Nanobody variants against an alphaproteobacterial peptide deformylase

A glutamate on one strand of the target, peptide deformylase from Alphaproteobacteria, stands out at this site: the starting nanobody's CDR3 loop meets it with hydrogen bonds, a salt bridge and close packing. All structures and binding changes described here are computed, not measured in the lab.

Target sequence: MRGGRKGCGAGTPPAGVFWEQRRGRRIAICGRLDYVKGMTKRTILIHPDPRLKAIAAAVEDSGDDLRALAEDMLETMYHAPGIGLAAPQIGIGQRLIVMDCVKEEGEAPRPLAMLNPRVIAASDETSVYEEGCLSIPDQYADVTRPAEVEVAWMDVDGSAKSEVFTGLWATCVQHEIDHLDGKLFIDYLKPLKRQMITRKMQKLKRELARP

Starting nanobody: QVQLQESGGGLVQAGGSLTLSCAVSGLTDRINFMGWFRQAPGKEREFVAAINTFRDGTYYTDSVKGRFTISRDNAKNTVFLQMNSLKPEDTAVYYCAAKRFFNFGSPYRPKNYDYWGQGTQVTVSS

Co-folded model of the target and the binder:
Amino acid sequence: MRGGRKGCGAGTPPAGVFWEQRRGRRIAICGRLDYVKGMTKRTILIHPDPRLKAIAAAVEDSGDDLRALAEDMLETMYHAPGIGLAAPQIGIGQRLIVMDCVKEEGEAPRPLAMLNPRVIAASDETSVYEEGCLSIPDQYADVTRPAEVEVAWMDVDGSAKSEVFTGLWATCVQHEIDHLDGKLFIDYLKPLKRQMITRKMQKLKRELARP
Amino acid sequence: QVQLQESGGGLVQAGGSLTLSCAVSGLTDRINFMGWFRQAPGKEREFVAAINTFRDGTYYTDSVKGRFTISRDNAKNTVFLQMNSLKPEDTAVYYCAAKRFFNFGSPYRPKNYDYWGQGTQVTVSS
Repeated sequence: MRGGRKGCGAGTPPAGVFWEQRRGRRIAICGRLDYVKGMTKRTILIHPDPRLKAIAAAVEDSGDDLRALAEDMLETMYHAPGIGLAAPQIGIGQRLIVMDCVKEEGEAPRPLAMLNPRVIAASDETSVYEEGCLSIPDQYADVTRPAEVEVAWMDVDGSAKSEVFTGLWATCVQHEIDHLDGKLFIDYLKPLKRQMITRKMQKLKRELARP
Repeated sequence: QVQLQESGGGLVQAGGSLTLSCAVSGLTDRINFMGWFRQAPGKEREFVAAINTFRDGTYYTDSVKGRFTISRDNAKNTVFLQMNSLKPEDTAVYYCAAKRFFNFGSPYRPKNYDYWGQGTQVTVSS
């Protein structure tokens, strides 16, 4: 149990959370985030897992349960650490993603939680990023995607939102939306490379299952 | 914001050992990999080893597996590269580097690292 606070700006890597009053509204803040007793870390599923290939169901209404789930997902994402996470990756078949792609150096974190996100416009121009995934640990590959996308979603408070994403944000939001459709970044790779990665993940899962 | 200082380089005979150290200062809470790279004269900087600072997973280029070990001491913010069974082809300037987790890319590519040390020379005589 760490004491004190918390956050990216606080610089205390192990302890960076804010006790008690942070609970109901915790948005994990890099560098300030300490583990907090009683905080729910969700288990991230490792490829291959059929839940990662399932199509997530649309969310009809926002609510306190979905807000709490989004907070758990952000916490899980920051602790991993990662810049994005989709609900199927923690075994929840709902169309919810979270992201924070802020490249620090004096910028405040910008956690986003999106219900029913969808790409409503995509540029013809593409970009290439070397992608990784929390569900495919330590594996990376170049993936080509539209360089800009406009995404529409419902916020956890029920309000309709849309935004044009560019750069890392564009790649990340498309990556996370793919999870909702049962698609992994390795699905863009040649079959031999995908098979190699899958074998590595199967070995890892066997090792993690041992006592 | 993050500063890296290598030490421990030098001249060693083939078959010998060296330990490189990298002192890390500044705000390190956003660093997800510490890496060692090397550059021989006339060649591009190449990946040697990396360690994931959150899970302590280690990664090595094939030519050093079984001979080099990367490790770190969180209490002192120091990353080590233990180099055993050194060969003349290991002669290079060795660089310590730090990669932020906001960088989506892998730990194997120099372009994915945000902070670099000045380098330390390792020379392996035959």

Numbering runs sequentially along each chain, with no antibody scheme. Target residues are labelled as such, and all others are the binder's.

The first mutant carries Phe54Val in CDR2 with Phe102Tyr, Phe104Ser and Gly105Ser in CDR3. Its predicted hold on the target is far looser than the starting design's. Phe54 originally rests on target Pro81, and Phe104 sits among target Ile83, Glu131, Leu168, Thr171 and His175. Serine would fill little of that pocket, but the mutant cannot be placed reliably and no swap can be singled out.

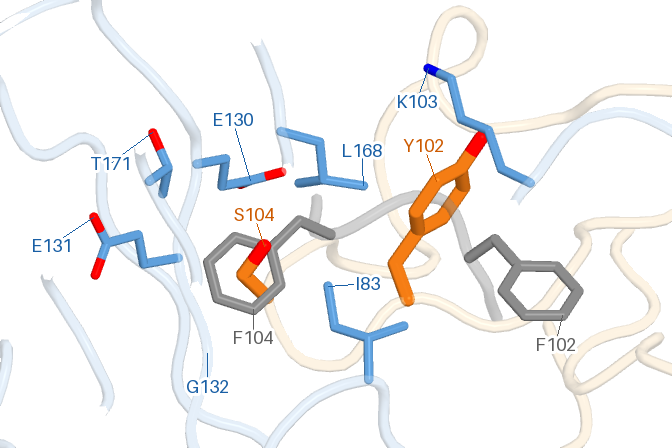
Phe104Ser and Phe102Tyr near target Ile83, Lys103 and Leu168, with old side chains gray, new ones orange and target residues blue. Here and below, any dashes link polar atoms that lie close in one sampled model; the text follows the consensus of the predictions, so the two can differ.

The verdict on Gly105Lys with Ser106Ile is greatly reduced predicted binding. Ser106 hydrogen-bonds to target Glu130 through both backbone and side chain. Isoleucine lacks the hydroxyl, and lysine adds bulk next door, so either could explain why no dependable pose emerges.

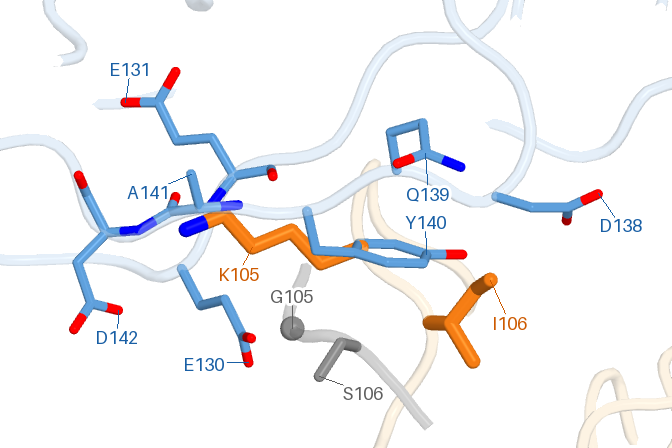
Ser106Ile and Gly105Lys laid onto the earlier pose, near target Glu130 and Tyr140.

Arg100Gly with Tyr108Gly is expected to bind far more weakly than the best design so far, still the starting one. Arg100 only grazes target Lys103, Glu104 and Glu105, and Tyr108 grazes target Asp138, so lost contacts explain little. The added glycines may leave CDR3 too flexible.

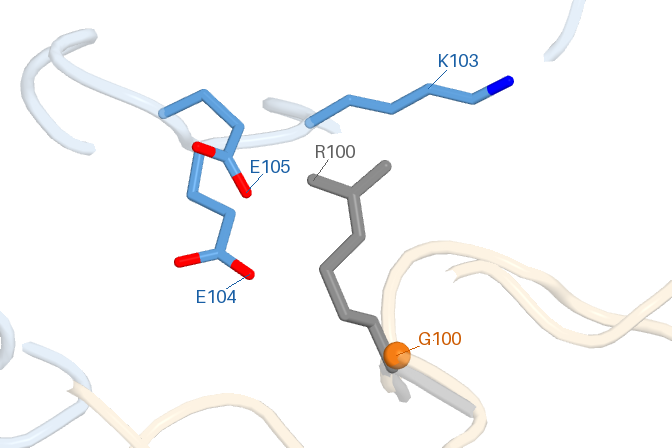
Arg100Gly laid onto the earlier pose, beside target Lys103, Glu104 and Glu105.

Arg30Ser, Phe54Val, Arg55Leu and Arg100Ser together make the modelled hold much looser. Of the old side chains, spread across all three CDRs, only Phe54 packs firmly, against target Pro81. The mutant also sheds considerable positive charge, but without a trustworthy pose the cause stays open.

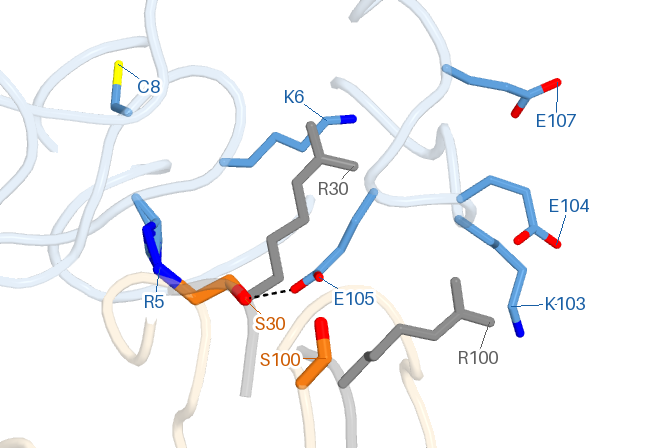
Arg30Ser and Arg100Ser, with target Arg5, Lys103 and Glu105.

For Arg100Asp alone, the verdict is sharply reduced predicted binding. No convincing complex forms in the model. The swap reverses the charge close to target Glu104 and Glu105, which suggests repulsion from this acidic stretch of loop.

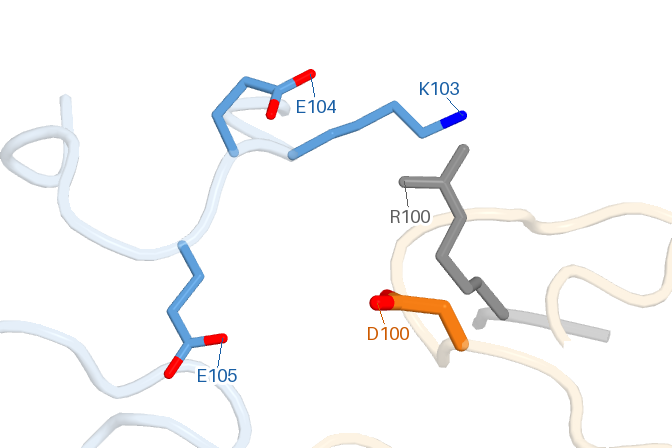
Arg100Asp, with target Lys103, Glu104 and Glu105.

The Gly105Asn and Pro107Trp mutant is computed to bind far more weakly than the best design so far. Pro107 lies against target Tyr140, and Gly105 brushes target Glu130 and Tyr140. Glycine permits unusual backbone angles while proline restricts them, so replacing both may distort the loop.

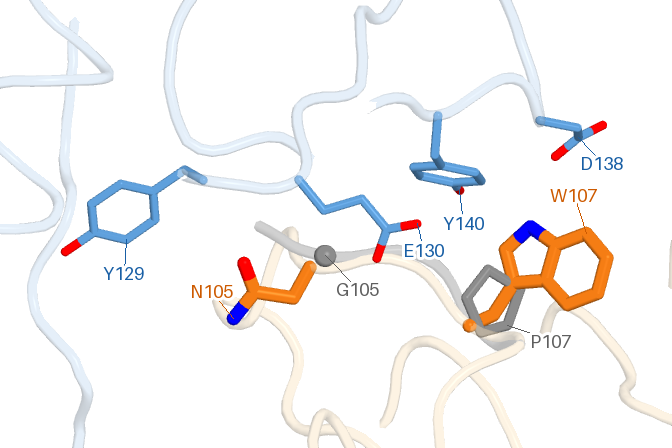
Gly105Asn and Pro107Trp laid onto the earlier pose, near target Glu130 and Tyr140.

With Asp29His, Phe101Trp, Phe104Met and Arg109Tyr, the predicted grip is much looser. Phe101 normally covers target Pro81, Gly82 and Ile83, while Arg109 forms salt bridges with target Glu130 and Asp142. Tyrosine cannot supply that charge, though the altered hydrophobic side chains may matter as much.

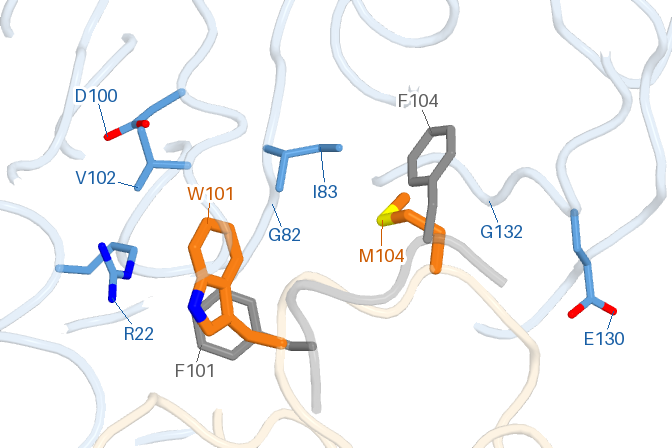
Phe104Met and Phe101Trp, with target Gly82, Ile83 and Glu130.

The verdict on Phe33Ile, Phe104Leu, Gly105Trp and Ser106Phe is a large drop in modelled binding. Bulky rings replace the small residues that lie along target Glu130 and Tyr140, and the Ser106 hydroxyl disappears. Crowding is plausible, although there is no reliable pose to confirm it.

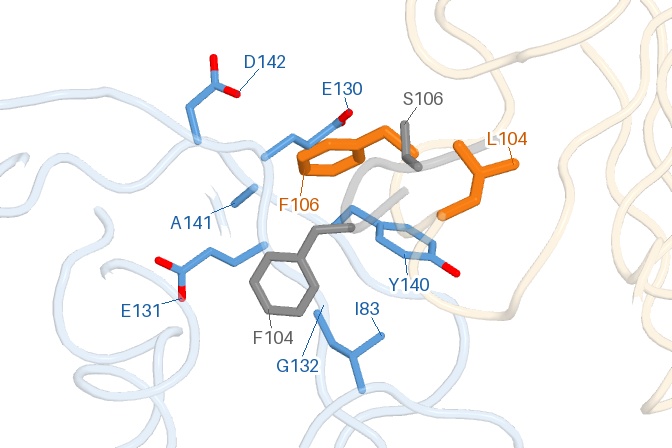
Phe104Leu and Ser106Phe laid onto the earlier pose, near target Ile83, Glu130 and Tyr140.

Gly105Asn paired with Pro107Ile has far weaker predicted binding than the best design so far. Isoleucine is smaller than the tryptophan tried earlier against target Tyr140, yet the result is similar. The shared asparagine, the missing proline or both could be responsible.

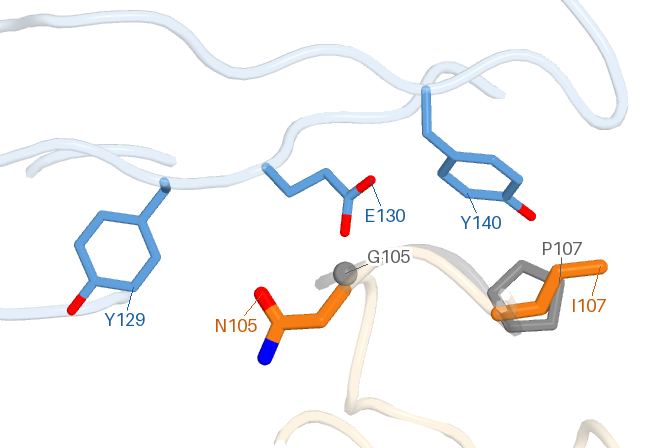
Gly105Asn and Pro107Ile laid onto the earlier pose, near target Tyr129, Glu130 and Tyr140.

The single swap Gly105Arg makes the computed hold far looser. Arginine might seem a natural partner for nearby target Glu130, but the mutant finds no settled position. Since every replacement of Gly105, even serine, occurs in a poorly ranked mutant, the likely need is for glycine's small size or backbone freedom.

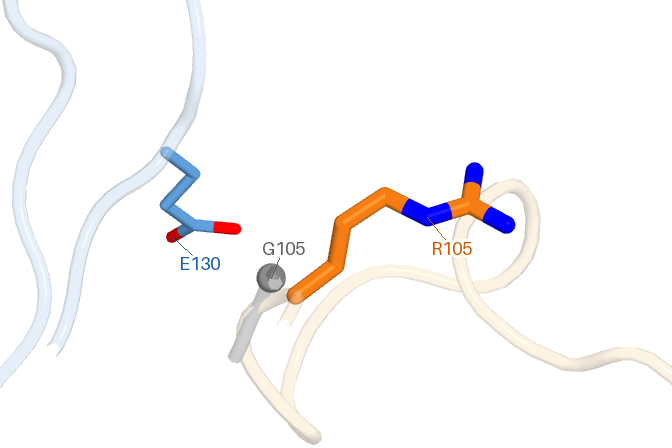
Gly105Arg laid onto the earlier pose, beside target Glu130.

For Phe101Trp with Arg109Ser, the verdict is greatly reduced predicted binding. Serine cannot keep the salt bridges to target Glu130 and Asp142, and tryptophan may fit poorly over target Pro81 and Ile83. The two effects cannot be separated.

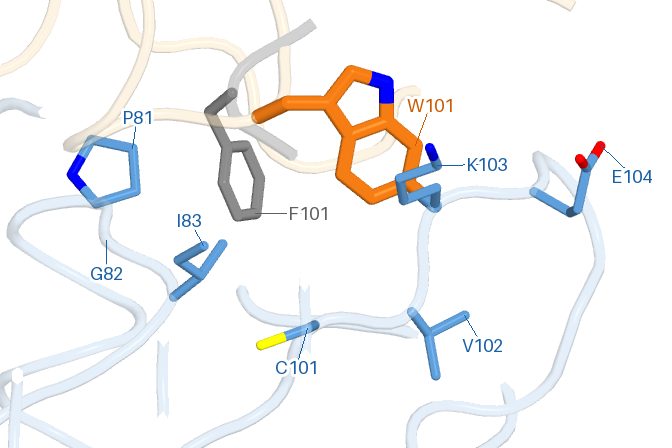
Phe101Trp, with target Pro81, Gly82 and Ile83.

Asp29Ser with Phe102Tyr is predicted to bind more strongly than the best design so far. Phe102 leans on target Val102 and Lys103, whereas Tyr102 lies against target Cys133 and Leu134 and hydrogen-bonds to the backbone of target Asp138. Its own backbone bonds to target Pro81 and Tyr140. Ser29 in CDR1 has no lasting contact, so the tyrosine, a ring with a polar tip, is the likelier contributor, though it is not tested alone. Both swaps are carried forward.

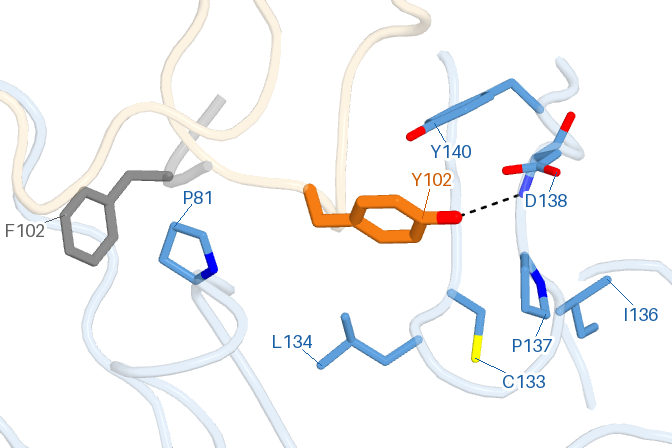
Phe102Tyr, with the old binder laid onto the new pose, among target Pro81, Leu134, Asp138 and Tyr140.

Phe104Leu leaves the modelled hold about as tight as before. Leucine touches target Lys103 and Leu168, giving up the ring's contacts with target Ile83, Glu131, Thr171, Cys172 and His175. Meanwhile Asn103 shifts its packing toward target Gly132 and Cys133. A smaller hydrophobic residue thus seems tolerable here, but the best design so far keeps Phe104.

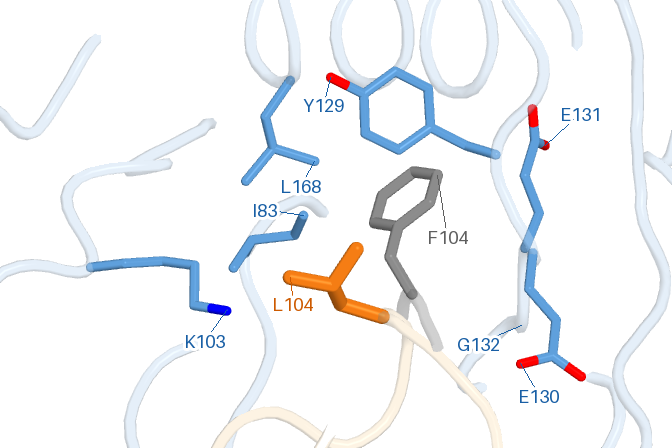
Phe104Leu, with target Ile83, Lys103 and Leu168.

The verdict on Arg100Asn, Tyr102Asn, Asn112Lys and Tyr115Leu is a steep fall in predicted binding. Each old residue makes hydrogen bonds: Arg100 to the backbone of target Lys103, Tyr102 to that of target Asp138, Asn112 to target Glu130 and Tyr115 to target Glu105. Disturbing them together may be why no credible pose remains.

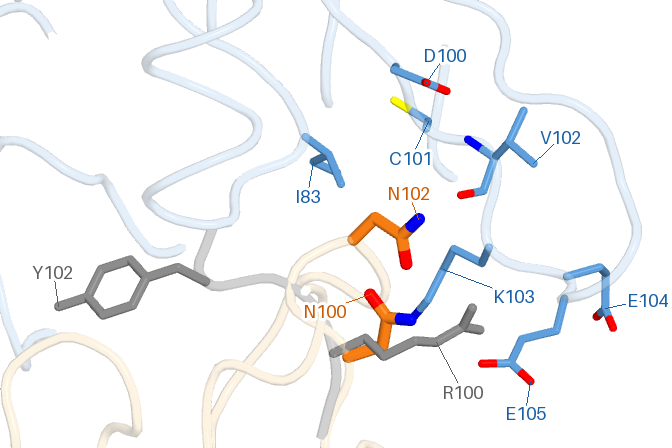
Tyr102Asn and Arg100Asn laid onto the earlier pose, near target Ile83, Lys103 and Glu105.

The mutant with Phe54Gly, Arg55Asp, Arg100Tyr and Asn103Phe is expected to bind more weakly than the best design so far. Asn103 hydrogen-bonds to the backbone of target Ile83, Gly84 and Gly132, whereas Phe103 finds no steady partner in the shifted pose. CDR2 also loses its packing on target His79, Ala80 and Pro137. Either loss could contribute.

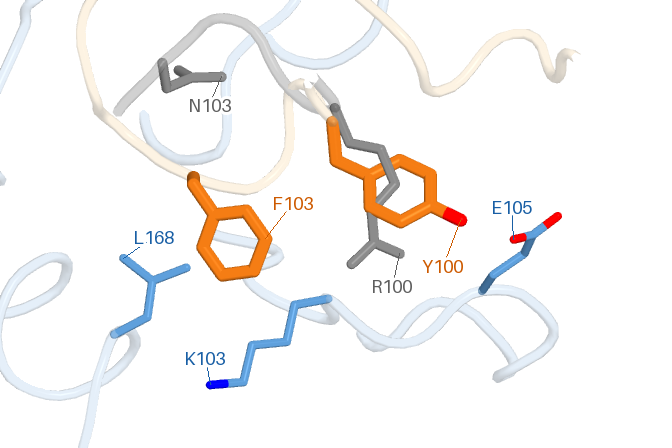
Asn103Phe and Arg100Tyr, with the old binder laid onto the new pose, near target Lys103, Glu105 and Leu168.

Asn32Ser, in CDR1, tightens the predicted hold. Serine stays against target Pro81 but drops a hydrogen bond to the backbone of target Ala80, so the local contacts do not explain the gain. The smaller residue may let CDR3 settle differently, since Asn103 trades packing on target Ile83 for target Cys133 and Leu134. The swap is carried forward.

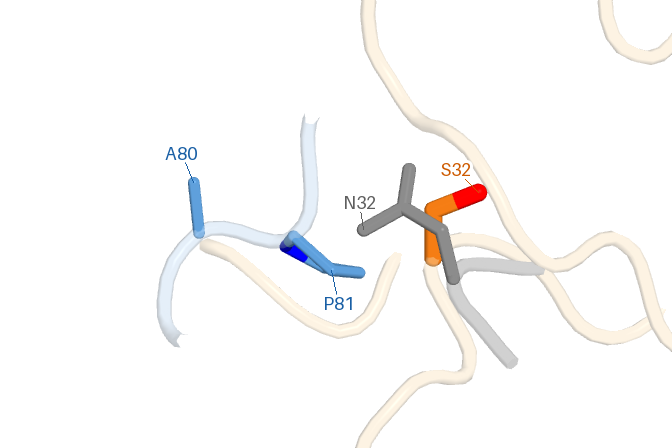
Asn32Ser beside target Ala80 and Pro81.

For Asn103Phe by itself, the verdict is greatly reduced computed binding. The ring reaches target Ile83, Glu131, Gly132, Cys172 and His175, but the asparagine's hydrogen bonds to the target backbone vanish. The pose shifts, parting Arg55 from target Asp138 and breaking the bond between Asn112 and target Glu130. Added packing apparently cannot replace this polar anchoring.

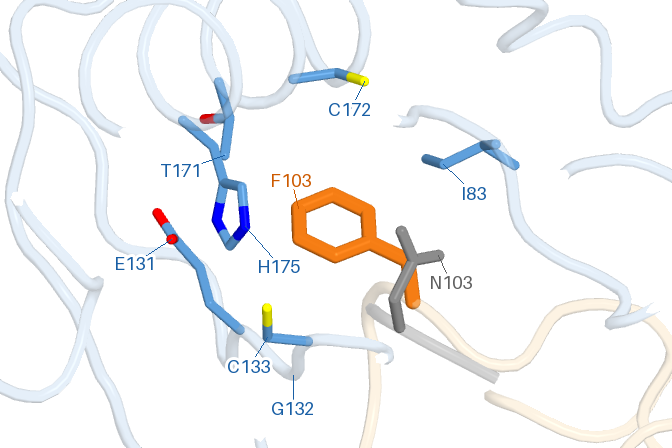
Asn103Phe among target Ile83, Gly132, Cys172 and His175.

The mutant combining Ser29Asp, Gly57Lys, Arg100Tyr and Tyr102Ser is predicted to bind more strongly than the best design so far. Lys57 in CDR2 gains a salt bridge to target Asp138, and Tyr100 lies against target Lys103. Asp29 has no steady contact, and Ser102 merely grazes target Pro81 and Ile83, giving up the tyrosine's network. As the pose shifts, Arg55 hydrogen-bonds to the backbone of target Ala80, and the Val2 backbone to target Glu105. These gains may outweigh the loss, but no single swap can take the credit. All four are kept.

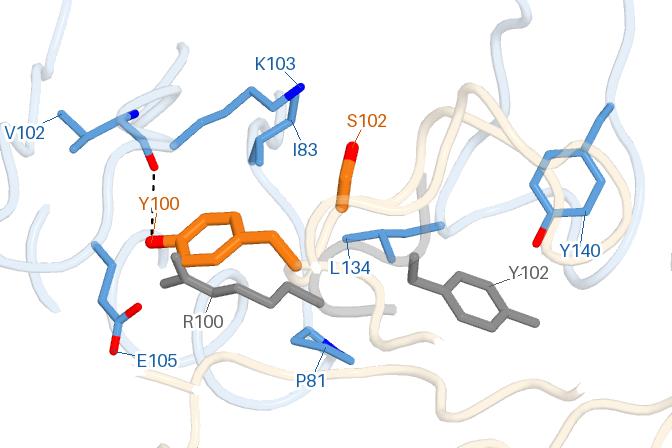
Tyr102Ser and Arg100Tyr, with target Pro81, Ile83 and Lys103.

This last mutant is the best overall, with predicted binding far better than the start's and a confidently modelled interface. Position 29 is back to aspartate, leaving Asn32Ser, Gly57Lys, Arg100Tyr and Phe102Ser as the net swaps.

Final nanobody: QVQLQESGGGLVQAGGSLTLSCAVSGLTDRISFMGWFRQAPGKEREFVAAINTFRDKTYYTDSVKGRFTISRDNAKNTVFLQMNSLKPEDTAVYYCAAKYFSNFGSPYRPKNYDYWGQGTQVTVSS

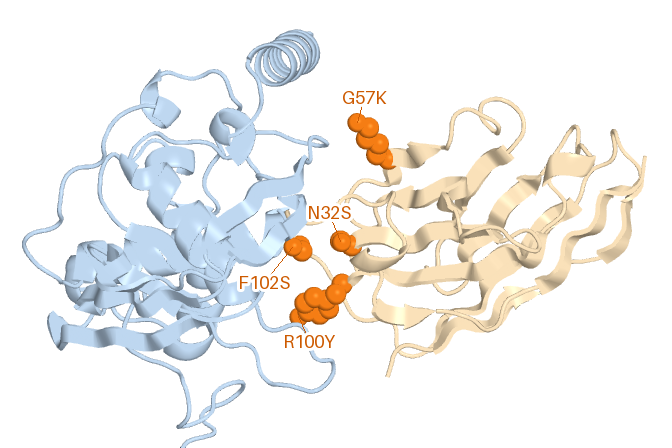
The whole final complex, target pale blue and binder pale orange, with side chains that differ from the start as orange spheres.

The predictions favor a binder whose CDR3 carries the interface. They favor Phe101 over target Pro81 and Ile83, a small polar Asn103 bonded to the target backbone, and a hydrophobic residue at 104 near target Leu168, where leucine does about as well as phenylalanine. Along target Glu130 and Tyr140, they favor glycine at 105. The best designs also keep Ser106, Pro107, Asn112 and the positive charge of Arg109 there, although these, like Phe101, are only ever changed in combination.

Around that core, the predictions favor serine at 32 and accommodate a lysine at 57 facing target Asp138. Position 100 can be arginine or tyrosine, and 102 tyrosine or serine, depending on the accompanying swaps. The things to avoid are a negative charge at 100, a bulky ring at 103 and, most likely, any side chain at 105.